Scientist: The target is the ribonuclease P protein component from Brevibacillus: MHRSHRLKKNEQFQAVFQRGSSAANKQFVLYSAKQEGQAAFRAGISVSKKIGNAVVRNRVKRLIREAVARMESDIPVGLDLVIIARPGVEAMTLEAIEQSLLHVMKRAKVIKQAPVHNGKRDGKRG

The starting nanobody is: QVQLQESGGGLVQAGGSLRLSCAASGSDGIILSMGWYRQAPGKQRELVAAIYIIGIAQYANSVKGRFTISRDNAANTVYLQMNSLKPEDTAVYYCNVKVISVERGDQDYWGQGTQVTVSS

Modelled complex:
Amino acid sequence: MHRSHRLKKNEQFQAVFQRGSSAANKQFVLYSAKQEGQAAFRAGISVSKKIGNAVVRNRVKRLIREAVARMESDIPVGLDLVIIARPGVEAMTLEAIEQSLLHVMKRAKVIKQAPVHNGKRDGKRG
Amino acid sequence: QVQLQESGGGLVQAGGSLRLSCAASGSDGIILSMGWYRQAPGKQRELVAAIYIIGIAQYANSVKGRFTISRDNAANTVYLQMNSLKPEDTAVYYCNVKVISVERGDQDYWGQGTQVTVSS
Repeated sequence: MHRSHRLKKNEQFQAVFQRGSSAANKQFVLYSAKQEGQAAFRAGISVSKKIGNAVVRNRVKRLIREAVARMESDIPVGLDLVIIARPGVEAMTLEAIEQSLLHVMKRAKVIKQAPVHNGKRDGKRG
Repeated sequence: QVQLQESGGGLVQAGGSLRLSCAASGSDGIILSMGWYRQAPGKQRELVAAIYIIGIAQYANSVKGRFTISRDNAANTVYLQMNSLKPEDTAVYYCNVKVISVERGDQDYWGQGTQVTVSS
């Protein structure tokens, strides 16, 4: 995930939590909120200390950033997202993380329902 | 099903302090936020303070600098320390807990309310 797509300021996170909608699956909680404008989407990633030490958490963040980058053309402009990893994510491969993120993005209606199948989305692999 | 146990509140003179607490139990999902809303007679319920899943807090402008929200994650308990109380803080304070689960989605849970009365 390119740095231009990152939420950085506490105020941005607060706005997403205050105004946004949430969805969840086994591995993630996803908040989504509309921006005031139509800029490219931004995403913040939170990995709890329950998931592991700093090395583990940084690896998980890196894998999540890579997974988001693989689907970024499917994410609409004008959205701010907060991605919260749940325990268990630390044991997953990049491909499993990507599929789980795609799943929760669809539940949140951030990404439209997949085309007829396979499609696929072409999730790129790491 | 989440159950909320509220405590604290009461009558206090202006300038005084109170501490509210709310313990959540029975959740089969993830607590997204815990916090407090308040409602004075004839007014709409308004947010006072919330603490979100990643630890970020939010406050109503009218209470910033006077109220502090905190959470004990092990006990799933949220606290509201209310300092420098004013008569306009008089209201019923409701604990609010937002939970999400894969099965049921978003759920809001509300306490029964705790009266806070600030005399001049």

Colleague: Every structure and binding outcome here is computed, with none measured.

Scientist: Numbering sequentially along each chain, the first mutant combines Q58S in the binder's CDR2 with E103D in CDR3. What happens?

Colleague: The pair is predicted to improve binding. Binder Gln58 lies against target Gln18 and hydrogen-bonds to it, while the shorter serine keeps the contact without the bond. Binder position 103 has no steady partner as either glutamate or aspartate. These contacts don't explain the gain, and neither mutation can take the credit alone. Both go into the working design.

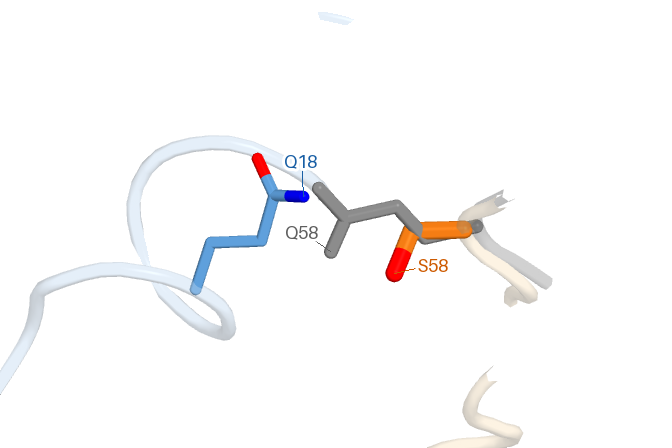
Binder mutation Q58S is shown beside target Gln18, with the old side chain gray, the new one orange and the target residue blue. Only one of the repeated predictions is pictured each time, with dashes for its possible hydrogen bonds; some don't hold up in repeat predictions, and the text doesn't count them.

Scientist: What about A57T, also in CDR2?

Colleague: Predicted affinity is about the same. Binder Ala57 makes a backbone hydrogen bond to target Gln14, and threonine keeps it, plausibly because a main-chain bond depends little on the side chain. Binder Ile56 also picks up a contact with target Phe17, to no clear benefit. Ala57 stays.

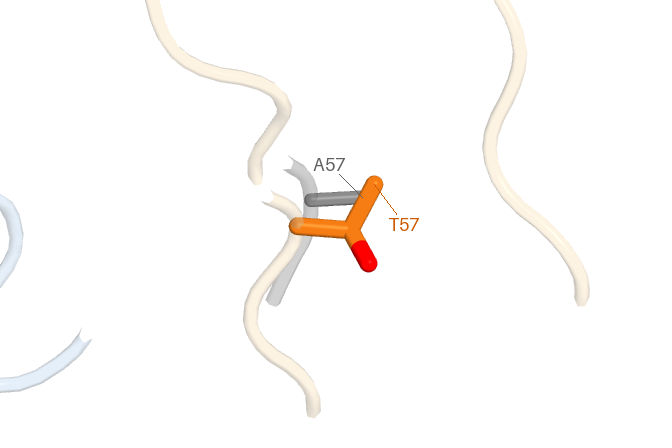
The binder's A57T mutation is shown in close-up.

Scientist: And D106G, removing an acidic side chain from CDR3?

Colleague: That leaves predicted binding essentially unchanged. Binder Asp106 hydrogen-bonds to target Ser22 in the starting model, but only grazes it in the working design. Glycine has no steady contact, so there seems to be little to lose here. The working design keeps Asp106.

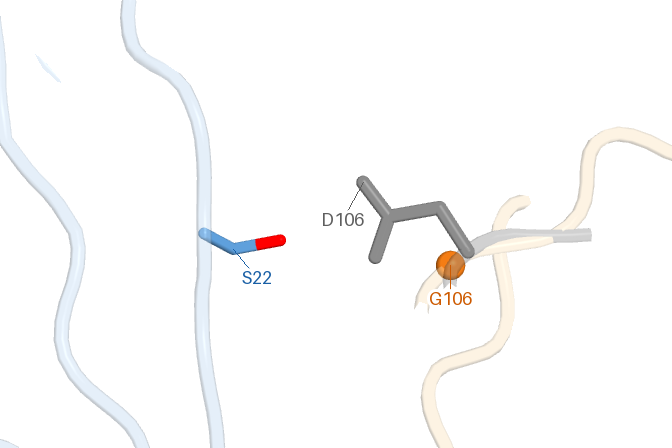
Binder mutation D106G is shown with target Ser22.

Scientist: How does L32R in CDR1 fare?

Colleague: It is predicted to impair binding severely. Binder Leu32 rests against target Tyr31. Arginine keeps that contact and adds a hydrogen bond to target Ser22 and a backbone hydrogen bond to Tyr31. However, binder Ile30 loses target Val29, and binder Ile100 loses Ser22. The long, charged side chain may disturb neighbouring packing at a cost its new bonds cannot repay. Leu32 stays.

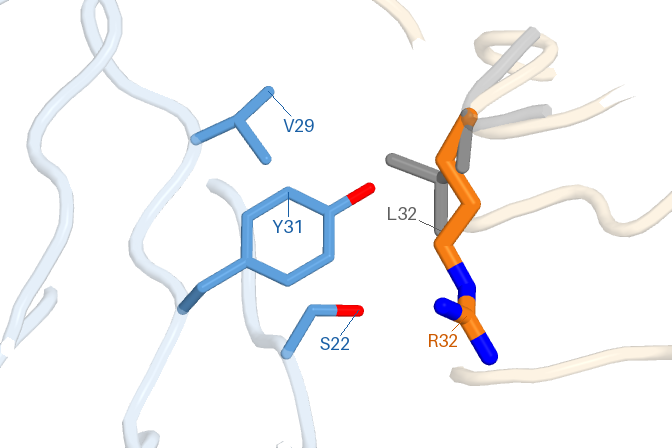
Binder mutation L32R is shown with target Ser22, Val29 and Tyr31.

Scientist: What does I54M in CDR2 do?

Colleague: Predicted affinity is lower. Binder Ile54 sits against a largely hydrophobic patch formed by target Phe13, Phe17, Ser46 and Ile84. Methionine keeps the rest but loses Ile84. New contacts from binder Ile53 to target Phe17 and from binder Ile100 to target Val29 don't make up the difference. Both side chains are hydrophobic, so the patch probably prefers isoleucine's compact, branched shape to a flexible chain. Ile54 is retained.

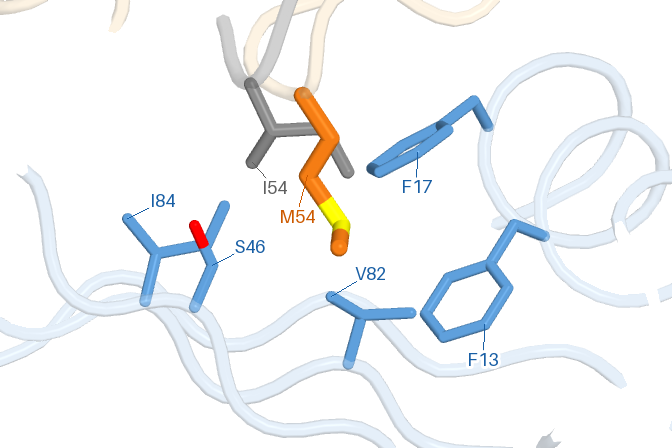
Binder mutation I54M is shown among target Phe13, Phe17, Ser46, Val82 and Ile84.

Scientist: And its neighbour, with I53H?

Colleague: This mutant has much lower predicted affinity. Binder Ile53 leans on target Ile84, pairing two aliphatic side chains. With histidine, the binder cannot be placed reliably, so its new contacts are unknown. A polar ring may be a poor match for that nonpolar spot. The working design keeps Ile53.

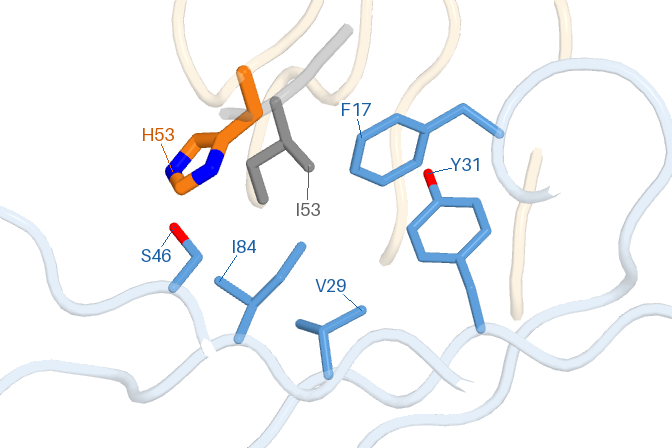
Binder mutation I53H is shown with target Phe17, Val29, Tyr31, Ser46 and Ile84.

Scientist: What comes of K98R in CDR3?

Colleague: Predicted binding hardly moves. Neither lysine nor arginine makes a lasting contact with the target, and the positive charge is conserved, which fits a neutral result. Lys98 stays.

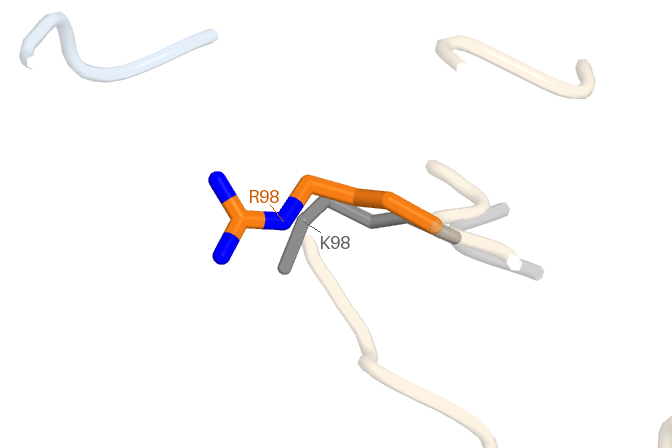
The binder's K98R mutation is shown in close-up.

Scientist: Suppose I30G in CDR1 comes together with I54S in CDR2?

Colleague: Together they are predicted to impair binding greatly. Binder Ile30 normally touches target Val29 and Arg86, while binder Ile54 occupies the patch around target Phe13 and Phe17. Glycine removes a side chain and serine leaves a small polar one, and the mutant has no dependable modelled position. Lost hydrophobic packing is a likely cause, though the blame can't be divided between the mutations. Neither is kept.

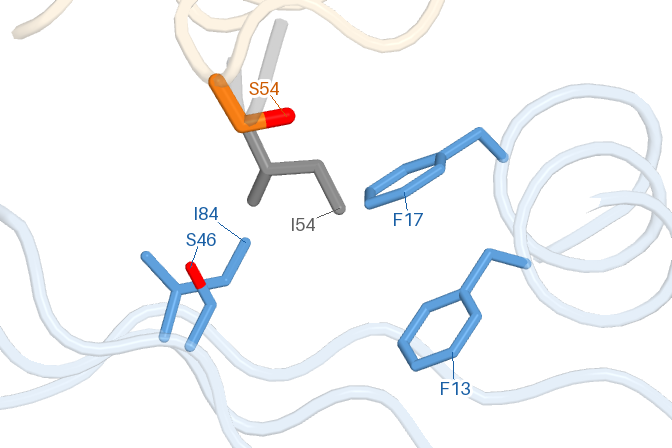
Binder mutation I54S, laid onto the earlier design's pose, is shown with target Phe13, Phe17, Ser46 and Ile84.

Scientist: How about Y52H, exchanging one ring for another in CDR2?

Colleague: Predicted affinity is far lower. Binder Tyr52 lies against target Phe17, an aromatic pairing. The histidine mutant's placement is too uncertain to read contacts from, but its smaller, more polar ring may cover the phenylalanine less well. Tyr52 remains.

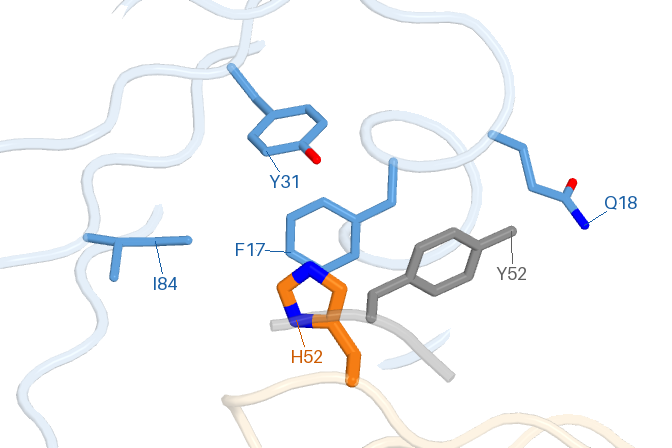
Binder mutation Y52H is shown with target Phe17, Gln18, Tyr31 and Ile84.

Scientist: What is the effect of I100A in CDR3?

Colleague: It is predicted to impair binding. Binder Ile100 stretches across target Ser22, Ala23 and Ala24, whereas alanine only brushes Ala24. These small strand residues probably leave a surface that takes a larger side chain to cover. Ile100 stays.

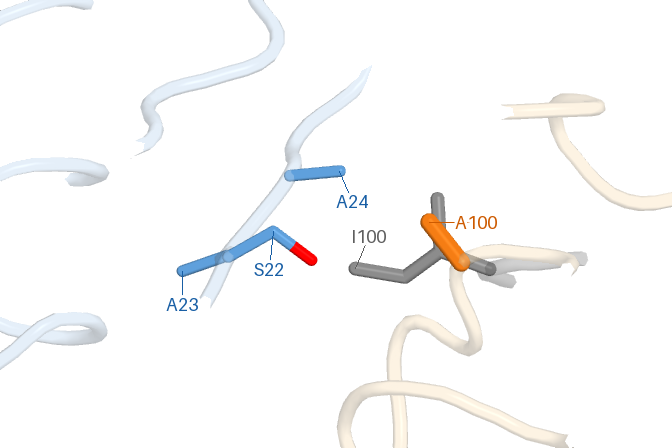
Binder mutation I100A is shown with target Ser22, Ala23 and Ala24.

Scientist: And I53V with I100V, in CDR2 and CDR3?

Colleague: The double mutant's predicted affinity is lower. Binder Val53 scarcely reaches target Ile84, which isoleucine contacts properly. Binder Val100 still covers target Ser22 through Ala24 and adds Val29. Elsewhere, binder Ile56 gains target Phe17, and binder Asp106 hydrogen-bonds to the backbone of target Ser22. Looser packing at binder position 53 could be the cost, but neither valine is tested alone. Both isoleucines are retained.

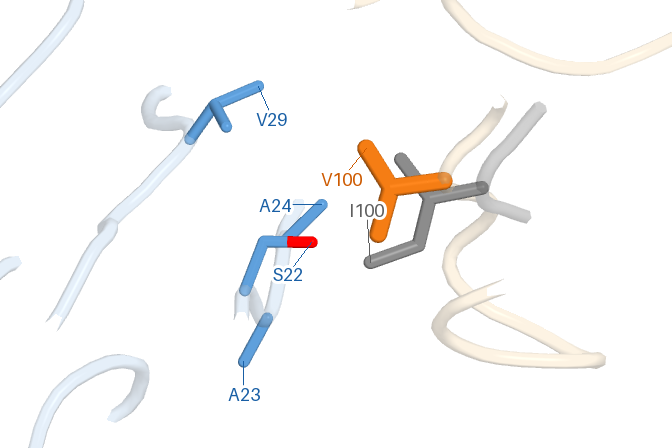
Binder mutation I100V is shown with target Ser22, Ala23, Ala24 and Val29.

Scientist: Back in CDR2, what does Y52R give?

Colleague: Much lower predicted affinity. Arginine replaces the ring facing target Phe17 with a flexible, charged chain, and no trustworthy arrangement of the complex emerges. Size alone apparently cannot stand in for tyrosine, so the mutation is dropped.

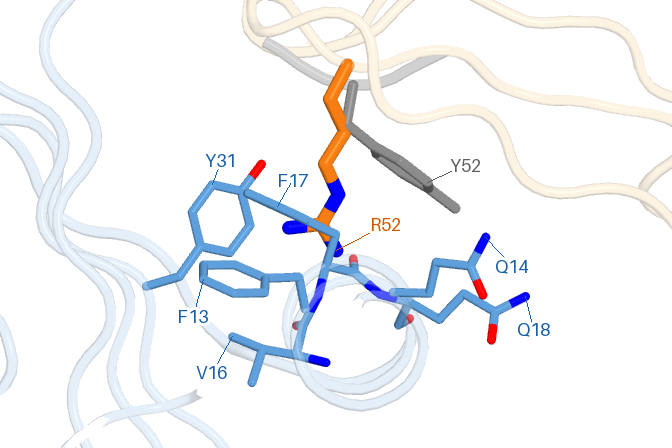
Binder mutation Y52R, laid onto the earlier design's pose, is shown with target Phe13, Gln14, Val16, Phe17, Gln18 and Tyr31.

Scientist: And a hydrophobic residue there, Y52I?

Colleague: That is also predicted to impair binding sharply. The model doesn't settle how this mutant meets the target. Isoleucine lacks the broad, flat face that tyrosine offers target Phe17, which suggests that hydrophobicity isn't sufficient either. The binder keeps Tyr52.

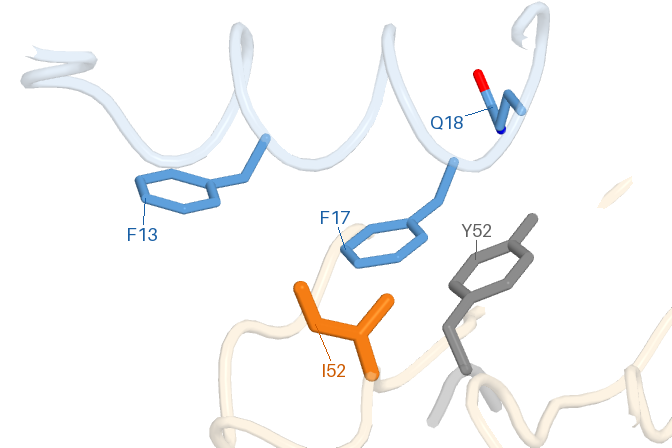
Binder mutation Y52I is shown with target Phe13, Phe17 and Gln18.

Scientist: What about Y52G?

Colleague: Predicted affinity is again far lower. Glycine has no side chain to set against target Phe17, and the binder's placement is uncertain. Taken with histidine, arginine and isoleucine, this points to a need for a large aromatic ring, either for the contact itself or to support CDR2. The working design is unchanged.

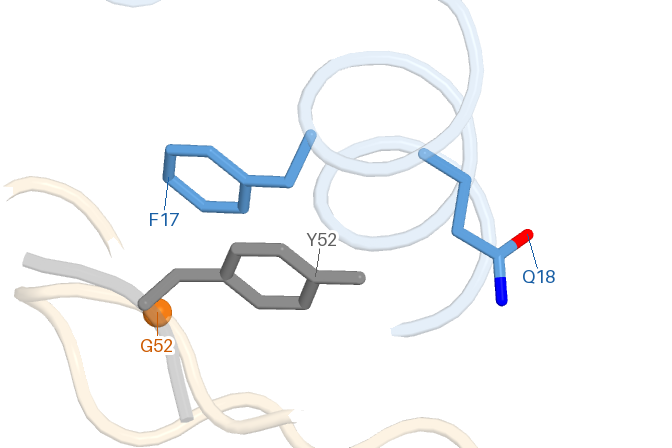
Binder mutation Y52G is shown with target Phe17 and Gln18.

Scientist: How does G105P in CDR3 turn out?

Colleague: Proline is predicted to improve binding. Neither it nor the glycine holds a steady target contact, but nearby binder Asp103 gains a salt bridge with target Arg107. Proline restricts the backbone, so it may favor a loop shape that suits the target. Pro105 joins the working design.

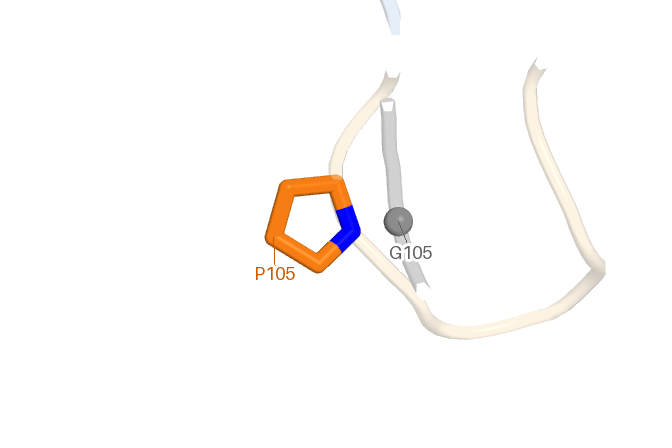
The binder's G105P mutation is shown in close-up.

Scientist: What happens with I56Y in CDR2?

Colleague: The mutation is predicted to impair binding strongly. Binder Ile56 nestles against Phe13 and Gln14 on a target helix. Tyrosine keeps Phe13 but trades Gln14 for target Phe17. Its bulk may fit poorly where binder Tyr52 and Ile54 already meet that phenylalanine, although the contacts alone don't explain so large a loss. Ile56 stays.

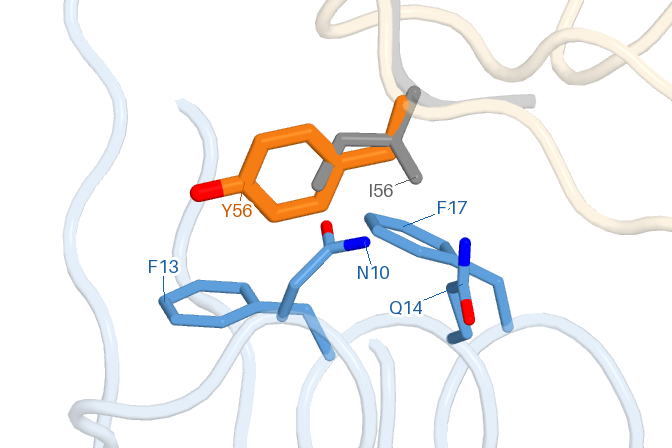
Binder mutation I56Y is shown with target Asn10, Phe13, Gln14 and Phe17.

Scientist: And R104G in CDR3?

Colleague: Predicted affinity is higher. Binder Arg104 has no steady partner, and glycine only skims target Arg107. The salt bridge between binder Asp103 and Arg107 disappears, so the gain does not depend on it. Removing a positive charge near the target's arginine may ease repulsion, or glycine may let the loop turn more comfortably, but the contacts don't decide this. Gly104 is carried forward.

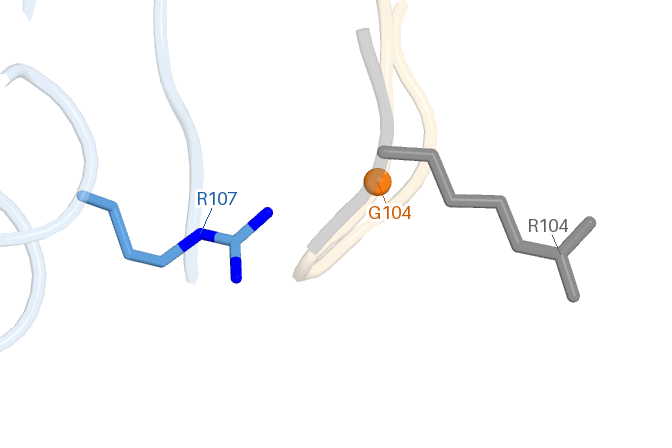
Binder mutation R104G is shown with target Arg107.

Scientist: Which design comes out best overall?

Colleague: The one carrying Q58S, E103D, R104G and G105P. Its predicted affinity is far higher than the starting design's, and its interface is modelled with confidence.

Its sequence is: QVQLQESGGGLVQAGGSLRLSCAASGSDGIILSMGWYRQAPGKQRELVAAIYIIGIASYANSVKGRFTISRDNAANTVYLQMNSLKPEDTAVYYCNVKVISVDGPDQDYWGQGTQVTVSS

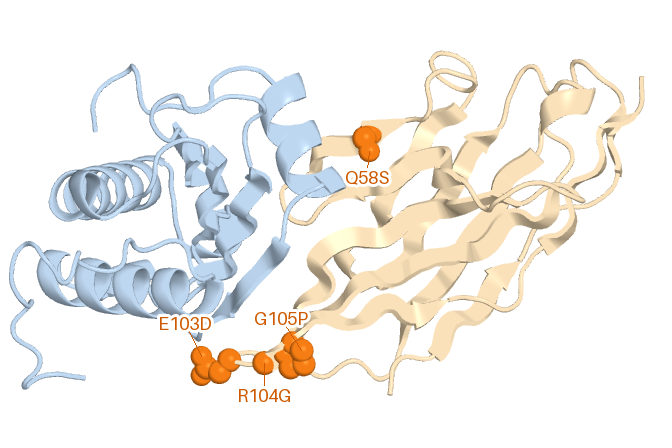
The whole final complex is shown with the target pale blue, the binder pale orange and the side chains that differ from the start as orange spheres.

Scientist: So what does this target want from a binder?

Colleague: The predictions favor a closely fitted hydrophobic core from CDR2. That means the large aromatic Tyr52 against target Phe17, the branched Ile54 against target Phe13, Phe17, Ser46 and Ile84, and the compact Ile56 against target Phe13 and Gln14. Isoleucine is also favored at binder position 53, although its contact with target Ile84 is not steady in the final model.

Around that core, they favor aliphatic side chains: binder Ile30 on target Val29 and Arg86, binder Leu32 on target Tyr31, and a residue as substantial as binder Ile100 along target Ser22 to Ala24. Binder Val102 adds a contact with target Asn25.

The predicted gains come from the edges. In the final model, binder Ser58 touches target Gln14, alongside the backbone hydrogen bond from binder Ala57. In CDR3, Gly104 and Pro105 probably shape the loop, while Asp103 makes backbone hydrogen bonds with target Ala24 and Arg107, and Asp106 hydrogen-bonds to target Ser22.

On the binder, the predictions argue against replacing Tyr52, trimming the interface isoleucines, putting charged or polar groups into the hydrophobic contacts, or using methionine at 54 or tyrosine at 56. They favor keeping the core intact and adjusting the loop residues around it.